Mutating a nanobody against a seed plant C2 domain protein

The starting design was a nanobody that lay across several strands of its target, a C2 domain-containing protein from seed plants, touching it with CDR2, CDR3 and part of the framework. Nothing here was measured; structures and outcomes alike were computational predictions.

Target sequence: MVHGKLEVLLVSAKGLEDTDFLNNMDPFVILTCRTQEQKSSVANGAGSEPEWNETFVFTVSDDTPQLHLKIMDSDLTNDDFVGEATIPLEAVFQEGSLPPAVHPVVKEEKYCGEVKLALTFTPAAETRHRPDDNEEGPPYSSWS

Starting design: EVQLVESGGGLVQAGGSLRLSCVASGITISSHWMAWYRQPPGNERDWVAMIMGGKTDYADSVKGRFTVSRDNAKNTLYLQMNSLEPEDTATYYCWDANRWIWGQGTLVTVSS

Backbone model:
Amino acid sequence: MVHGKLEVLLVSAKGLEDTDFLNNMDPFVILTCRTQEQKSSVANGAGSEPEWNETFVFTVSDDTPQLHLKIMDSDLTNDDFVGEATIPLEAVFQEGSLPPAVHPVVKEEKYCGEVKLALTFTPAAETRHRPDDNEEGPPYSSWS
Amino acid sequence: EVQLVESGGGLVQAGGSLRLSCVASGITISSHWMAWYRQPPGNERDWVAMIMGGKTDYADSVKGRFTVSRDNAKNTLYLQMNSLEPEDTATYYCWDANRWIWGQGTLVTVSS
């Protein structure tokens, strides 16, 4: 198994619904990768079409099955659950980088919008050697 | 090579029907989250229908007229479109959320 960094660009969501209560939801996302959890900012007043454009970095191995997104509506008393998305990671481990694309957001097995994200996996095995240090290697090795 | 190939689009008069196919190769889609999206001319790609396990769901604009189904033996996702309206004119795309891949799209034109 290969360890590395999973970079998640959380772009936006749209079509979020099921809070029939008014109005401008204030969505934020809880991202979970195995036991690691991170939160986005709150998209105040964004309603069903929040934009975050935020980057999150997780330490993972290439046998990590999925990234879980839980979308919440921020409230003064309690945050309300809006929906969730389960993002399989096999494709990013095979491809290294996946462009922005949509995944369904579901609540109780019903579609309730979609979330847009991009993924990049950078294997740590490529930085194993540092004896004399030289992480800088030959300066032209990567551009020719 | 992993790919999704849509077919079945074409020109149809309002009120007509079409069945779109999305044939997967290089992967088995039987347990995957799959969806149909459409992109009307000059507009963004919009969700149409979803199948996840044994559950299906549809955009409000197509409920009762469109049916998504999957034939595991043929490794194919279908979209049956009935009672077509000019506003259904779009390029229709098959999406596999597990593999993060789109098909090339198939054009549906509904004339009045």

Numbering runs sequentially along each chain, not by an antibody scheme, and residues belong to the binder unless marked as the target's.

In CDR3, W100 nestled among target I87, L98, A101, H103, L117 and L119. In CDR2, M50 rested on target P104, V106 and Y111, K55 formed a salt bridge with target E109, and D57 hydrogen-bonded to the backbone of target Y111. From the framework, Y37 and W102 touched target V102, W47 met target Y111, and E44 paired with target K14. This design was the first reference, meaning the best so far, on which each candidate was built.

The first candidate was D57E+A97G+N98L. Besides its hydrogen bond, D57 had touched target K110; the backbone of A97 had bonded to target H103, and N98 had rested on target P88. Honestly, the prediction looked like a long step backward. The nanobody could no longer be placed reliably, and the loss could not be assigned to any one mutation.

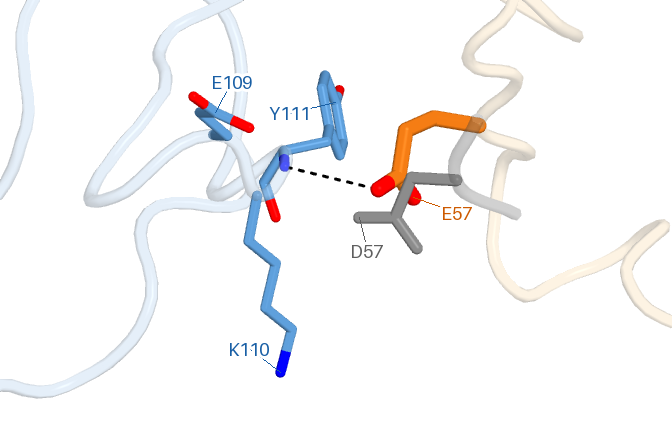
D57E, with the old side chain in gray, the new in orange, and target E109, K110 and Y111 in blue. Each close-up shows one of several predicted models, with close polar atoms joined by dashes; the text follows the consensus of the predictions, so the two can differ.

Next came D57E alone, at the residue that met target K110 and the Y111 backbone. Predicted engagement of the target waned sharply, and no dependable binding arrangement emerged. Glutamate keeps the charge but adds a methylene, so the hydrogen bond probably depended on aspartate's shorter reach. This mutation could have been enough to sink the previous candidate.

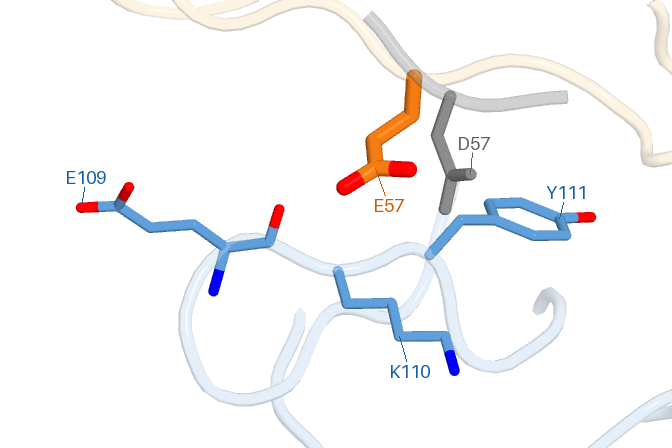
D57E beside target E109, K110 and Y111.

W95M+N98Y+R99G altered CDR3, where W95 had touched target A101 and bonded to the target V102 backbone, N98 had met target P88, and R99 had bonded to target Q94. With the reference as baseline, the combination greatly lowered computed affinity. Its position on the target was uncertain, leaving no contacts to explain the loss.

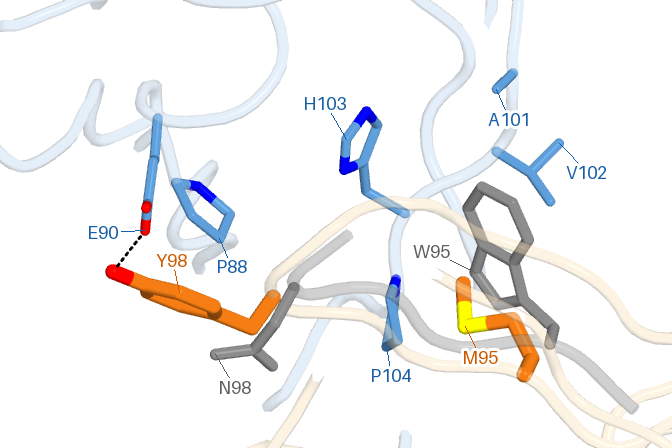
W95M and N98Y near target P88, E90 and A101 through P104.

N98Y was then tried by itself, placing an aromatic ring where asparagine had touched target P88. It was predicted to be a poorer binder than the reference. Y98 still met that proline, but the bond from A97 to target H103 and the contact of M50 with target V106 disappeared, suggesting that the larger residue disturbed the fit elsewhere.

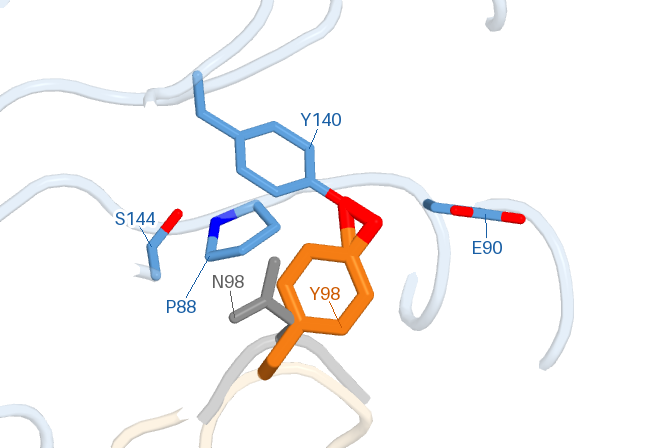
N98Y with target P88, E90, Y140 and S144.

D57L+R99K+W100F replaced the hydrogen-bond partners of target Y111 and Q94, along with the tryptophan in the hydrophobic cluster. In the model, this looked like a major setback. The nanobody shifted: L57 touched target V106, K99 paired with target E90, and F100 reached only target L98, P99 and A101. Y37 traded its bond to target E114 for one to the target V102 backbone, while E44 lost target K14 and M50 lost target V106. Disturbing both loops together may have let the binder slide.

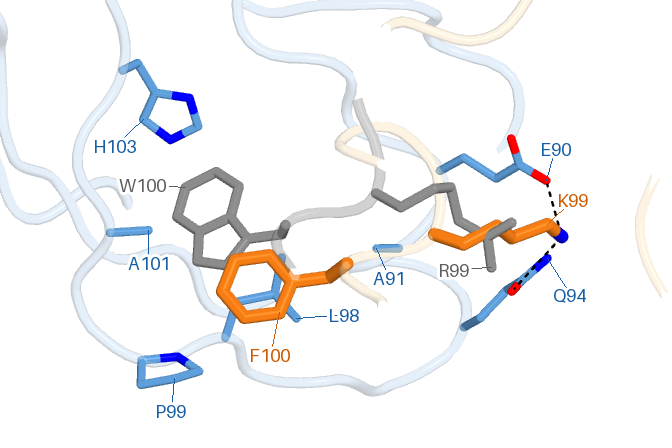
W100F and R99K with target residues including E90, Q94, L98, P99 and A101.

In W33Q+M50T+R99K, W33 had lacked a steady partner, M50 had covered target P104, V106 and Y111, and R99 had bonded to target Q94. Modelled engagement fell steeply, with no trustworthy placement. Threonine may have been too short and polar for methionine's patch, though its effect was not isolated.

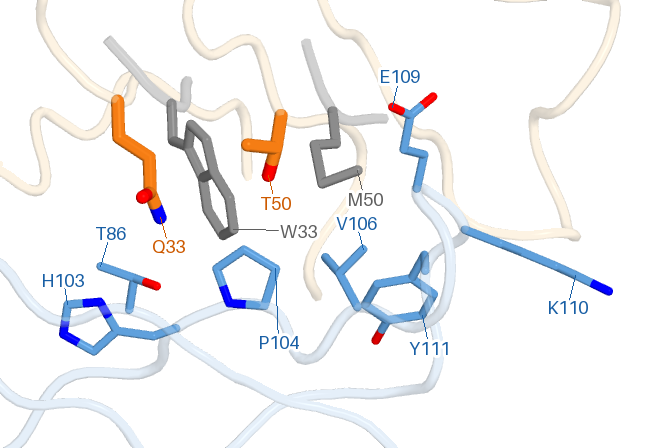
M50T and W33Q with target residues including H103, P104, V106 and Y111.

A97Y enlarged a residue whose only contact had been a backbone hydrogen bond to target H103. Against the reference, it cut expected affinity severely. No reliable complex was obtained, so crowding by the long, rigid ring remained only a plausible explanation.

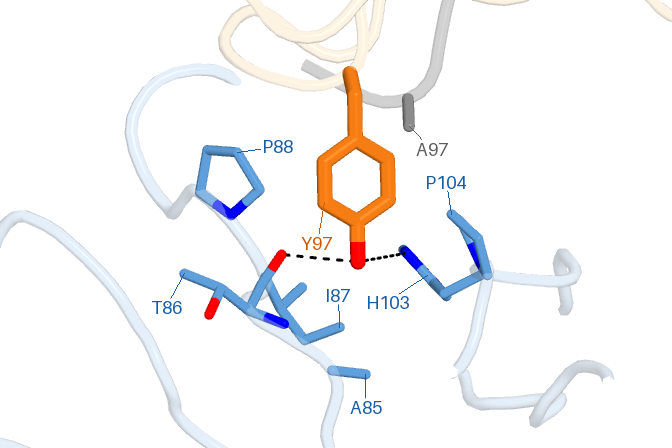
A97Y near target A85 through P88, H103 and P104.

M52L+D57Y+W95N changed the residues that had touched, respectively, target E109, target K110 and Y111, and target A101 and V102. Frankly, the computed result looked far worse, and the binder found no convincing position. Losing the aspartate was one suspect, given D57E, but either other mutation could have contributed.

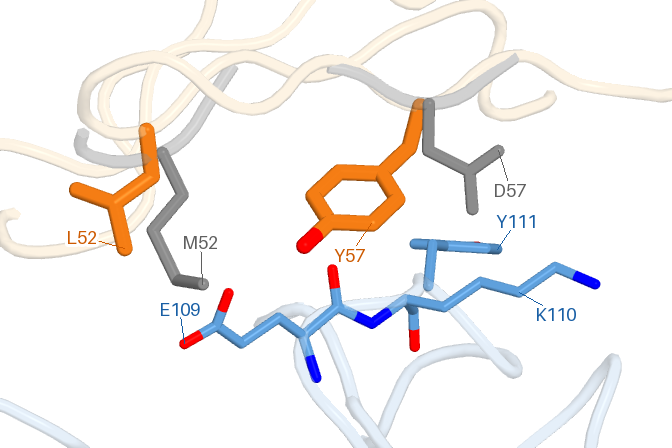
D57Y and M52L, laid onto the reference pose, with target E109, K110 and Y111.

W95F+N98D+W100Y shrank the tryptophans beside target A101 and added a charge next to target P88. Predicted engagement weakened drastically, and the binding geometry was unresolved. Both tryptophans had also hydrogen-bonded to the target backbone, so simply staying aromatic may not have sufficed, although N98D clouded that reading.

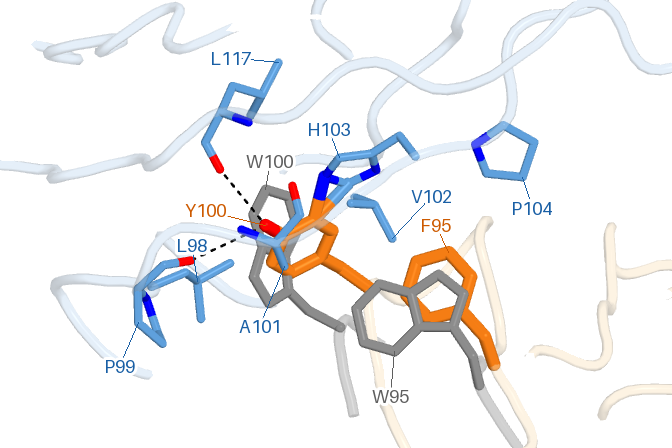
W100Y and W95F with target L98, P99, A101 through P104, and L117.

A97L put leucine in place of the alanine whose backbone bonded to target H103. Relative to the reference, it raised predicted affinity. L97 lay against target H103 and P104, whose rings offer surfaces for a nonpolar side chain. Leucine probably filled space that alanine left empty, in a shape that tyrosine could not adopt. A97L was carried forward as the new reference.

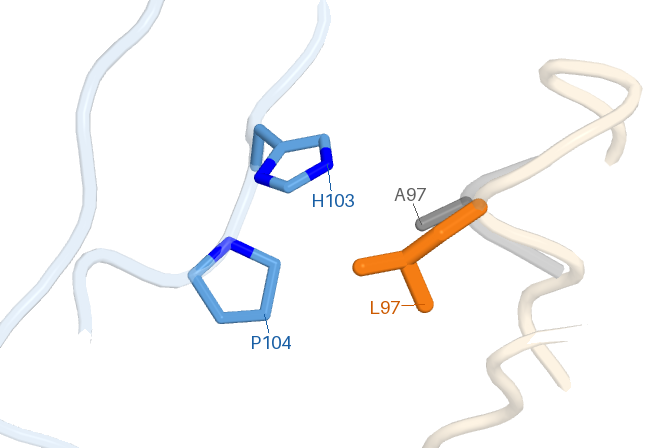
A97L beside target H103 and P104.

L97D then swapped that leucine, resting on target H103 and P104, for an acid. It was expected to be a much poorer binder than the reference. D97 hydrogen-bonded to target H103, while W33 gained target V106 and M50 gained target K110. However, M50, M52 and W95 lost their respective contacts with target P104, V106 and A101. The polar bond apparently did not repay the lost packing and the cost of drawing a charge out of water.

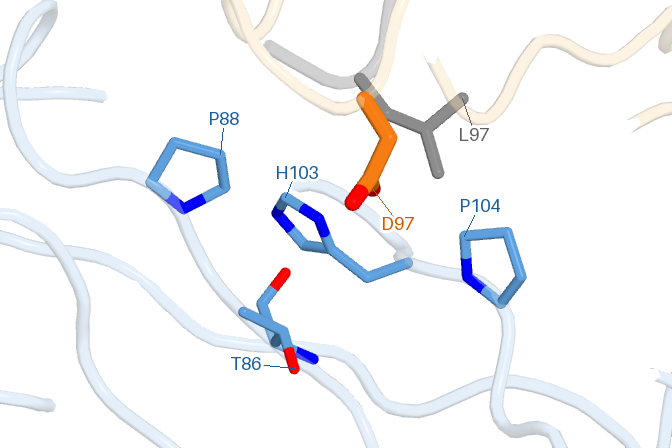
L97D with target T86, P88, H103 and P104.

N98F replaced the asparagine lying against target P88. This mutant looked like a large step backward in the prediction. F98 still touched the same proline, and the contacts did not explain the drop.

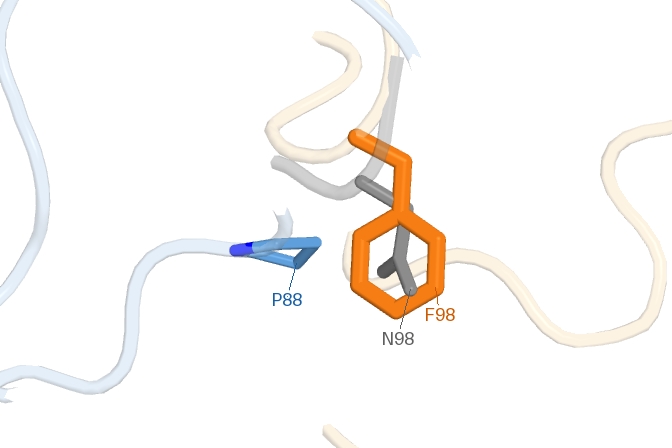
N98F next to target P88.

D57R reversed the charge of the residue bonded to the target Y111 backbone. Computed engagement dropped steeply, leaving the placement in doubt. Repulsion from nearby target K110 was possible, but since glutamate had also fared badly, a need for aspartate's particular geometry explained both results better.

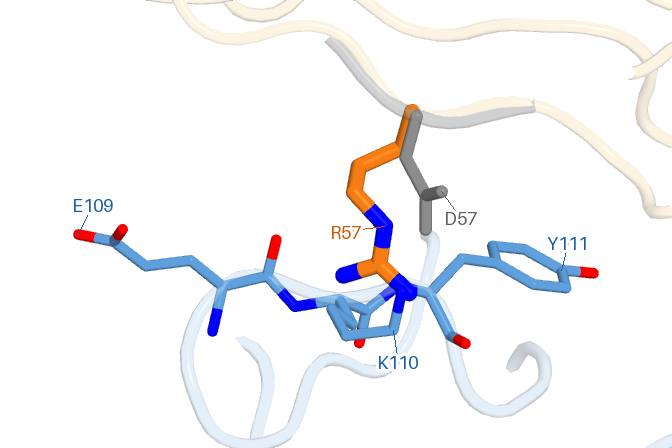
D57R, overlaid on the reference pose, with target E109, K110 and Y111.

W100F on its own trimmed the ring system that touched target I87, L98, A101, L117 and L119, at a residue also bonded to the target P99 backbone. It left modelled affinity far below baseline, with no settled binding mode. Phenylalanine is smaller and lacks the indole NH, so it probably could not anchor the loop as tryptophan had.

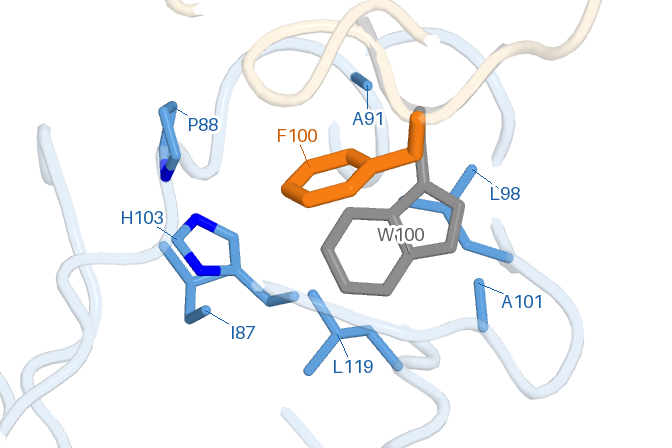
W100F, overlaid on the reference pose, among target residues including I87, L98, A101 and L119.

W33N+M52Y+W95M followed. In the reference, W33 touched target H103, M52 touched target V106, and W95 met target A101 and the V102 backbone. The candidate was predicted to be a better binder. N33 had no steady partner, Y52 spanned target V106 and E109, and M95 joined L97 on target H103 and P104. Y37 gained target P104 as M50 lost it, and salt bridges formed from D46 to target K14 and from R99 to target E90. Shedding two bulky rings may have let the surfaces settle together, but no single mutation could be credited, and W95M had earlier belonged to a losing combination. All three joined A97L in the new reference.

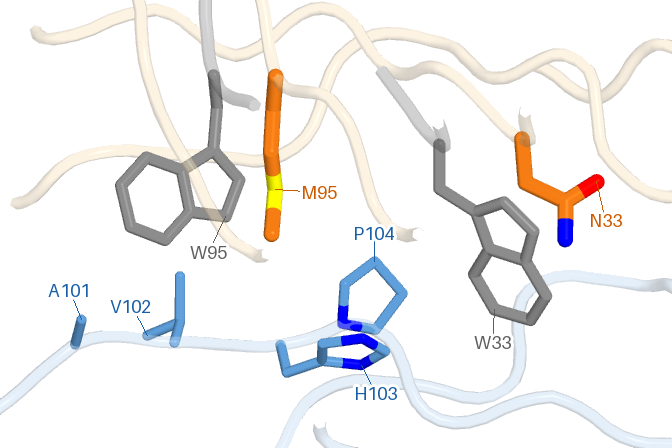
W95M and W33N with target A101, V102, H103 and P104.

M50L+N98A+R99Y altered the methionine on target K110 and Y111, the asparagine now just grazing target P88, and the arginine paired with target E90. Honestly, the modelled mutant looked much worse, and its position was unreliable. Tyrosine cannot form that salt bridge, and branched leucine may have fitted less well than methionine, but the effects were not separable.

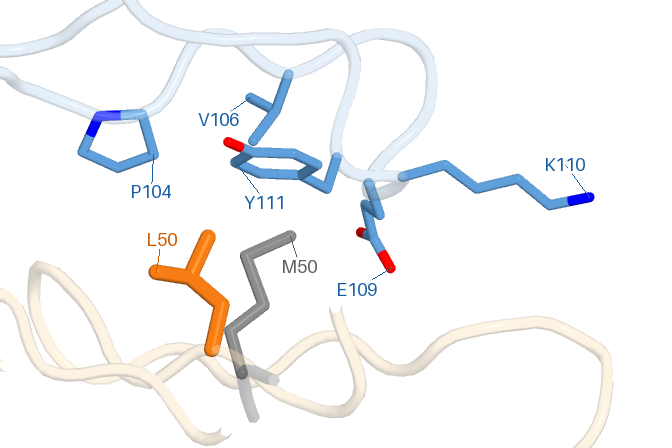
M50L near target P104, V106, E109, K110 and Y111.

Y52Q removed the ring lying across target V106 and E109. Predicted engagement waned dramatically, and no credible arrangement remained. Glutamine is about as long as the earlier methionine but more polar, which suggested that this position needed nonpolar surface against the valine.

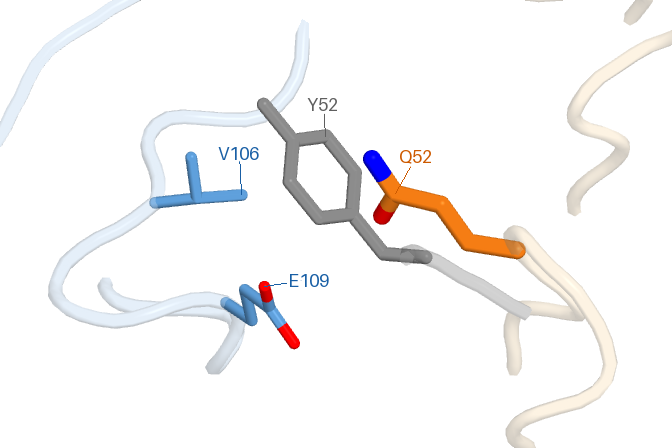
Y52Q beside target V106 and E109.

N98S shortened the residue that only brushed target P88. Compared with the reference, it greatly reduced computed affinity, and the binder could not be placed with certainty. So light a contact did not explain the loss; asparagine may instead have supported the shape of CDR3.

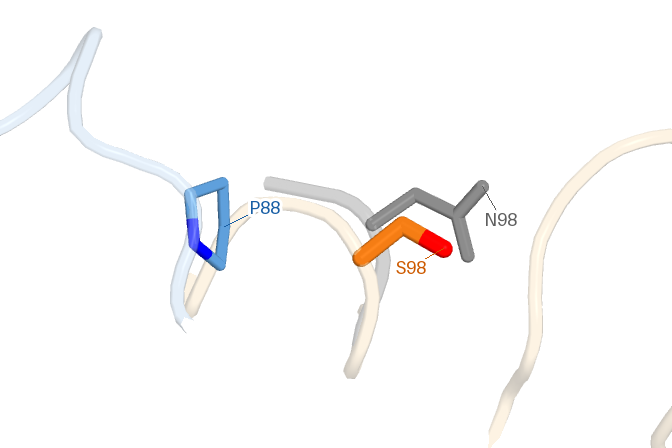
N98S, laid onto the reference pose, next to target P88.

The best design overall was W33N+M52Y+W95M+A97L. It was predicted to bind far better than the starting design, and its interface was modelled with confidence.

Final design: EVQLVESGGGLVQAGGSLRLSCVASGITISSHNMAWYRQPPGNERDWVAMIYGGKTDYADSVKGRFTVSRDNAKNTLYLQMNSLEPEDTATYYCMDLNRWIWGQGTLVTVSS

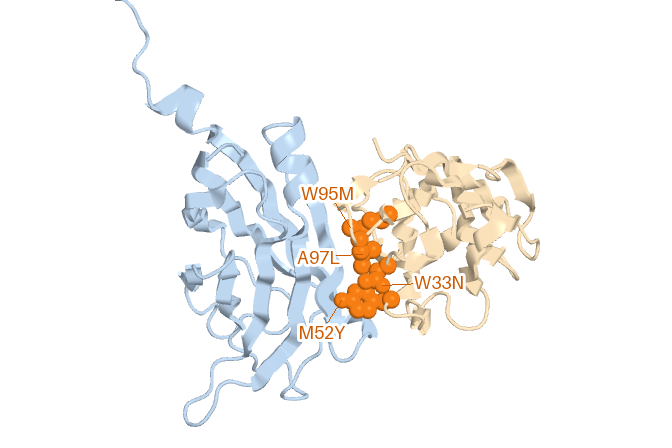
The whole final complex, with the target in pale blue, the binder in pale orange and the mutated side chains as orange spheres.

For this target, the predictions favored nonpolar coverage of the strand from target A101 to V106, anchored by W100 in the neighboring hydrophobic cluster. Leucine suited position 97, against target H103 and P104. M95 on the same patch and Y52 over target V106 were favored as part of a set with N33, while W47 and M50 covered target Y111. Around this core, D57 bonded to the target Y111 backbone and Y37 to target E114. Complementary charges, never tested singly, completed the interface: E44 and D46 with target K14, K55 with target E109, and R99 with target E90.

The predictions argued against a smaller ring at 100, a longer side chain at 57, aspartate or tyrosine at 97, and glutamine at 52. They also favored keeping N98, where every replacement tried fared worse despite its modest contact with the target.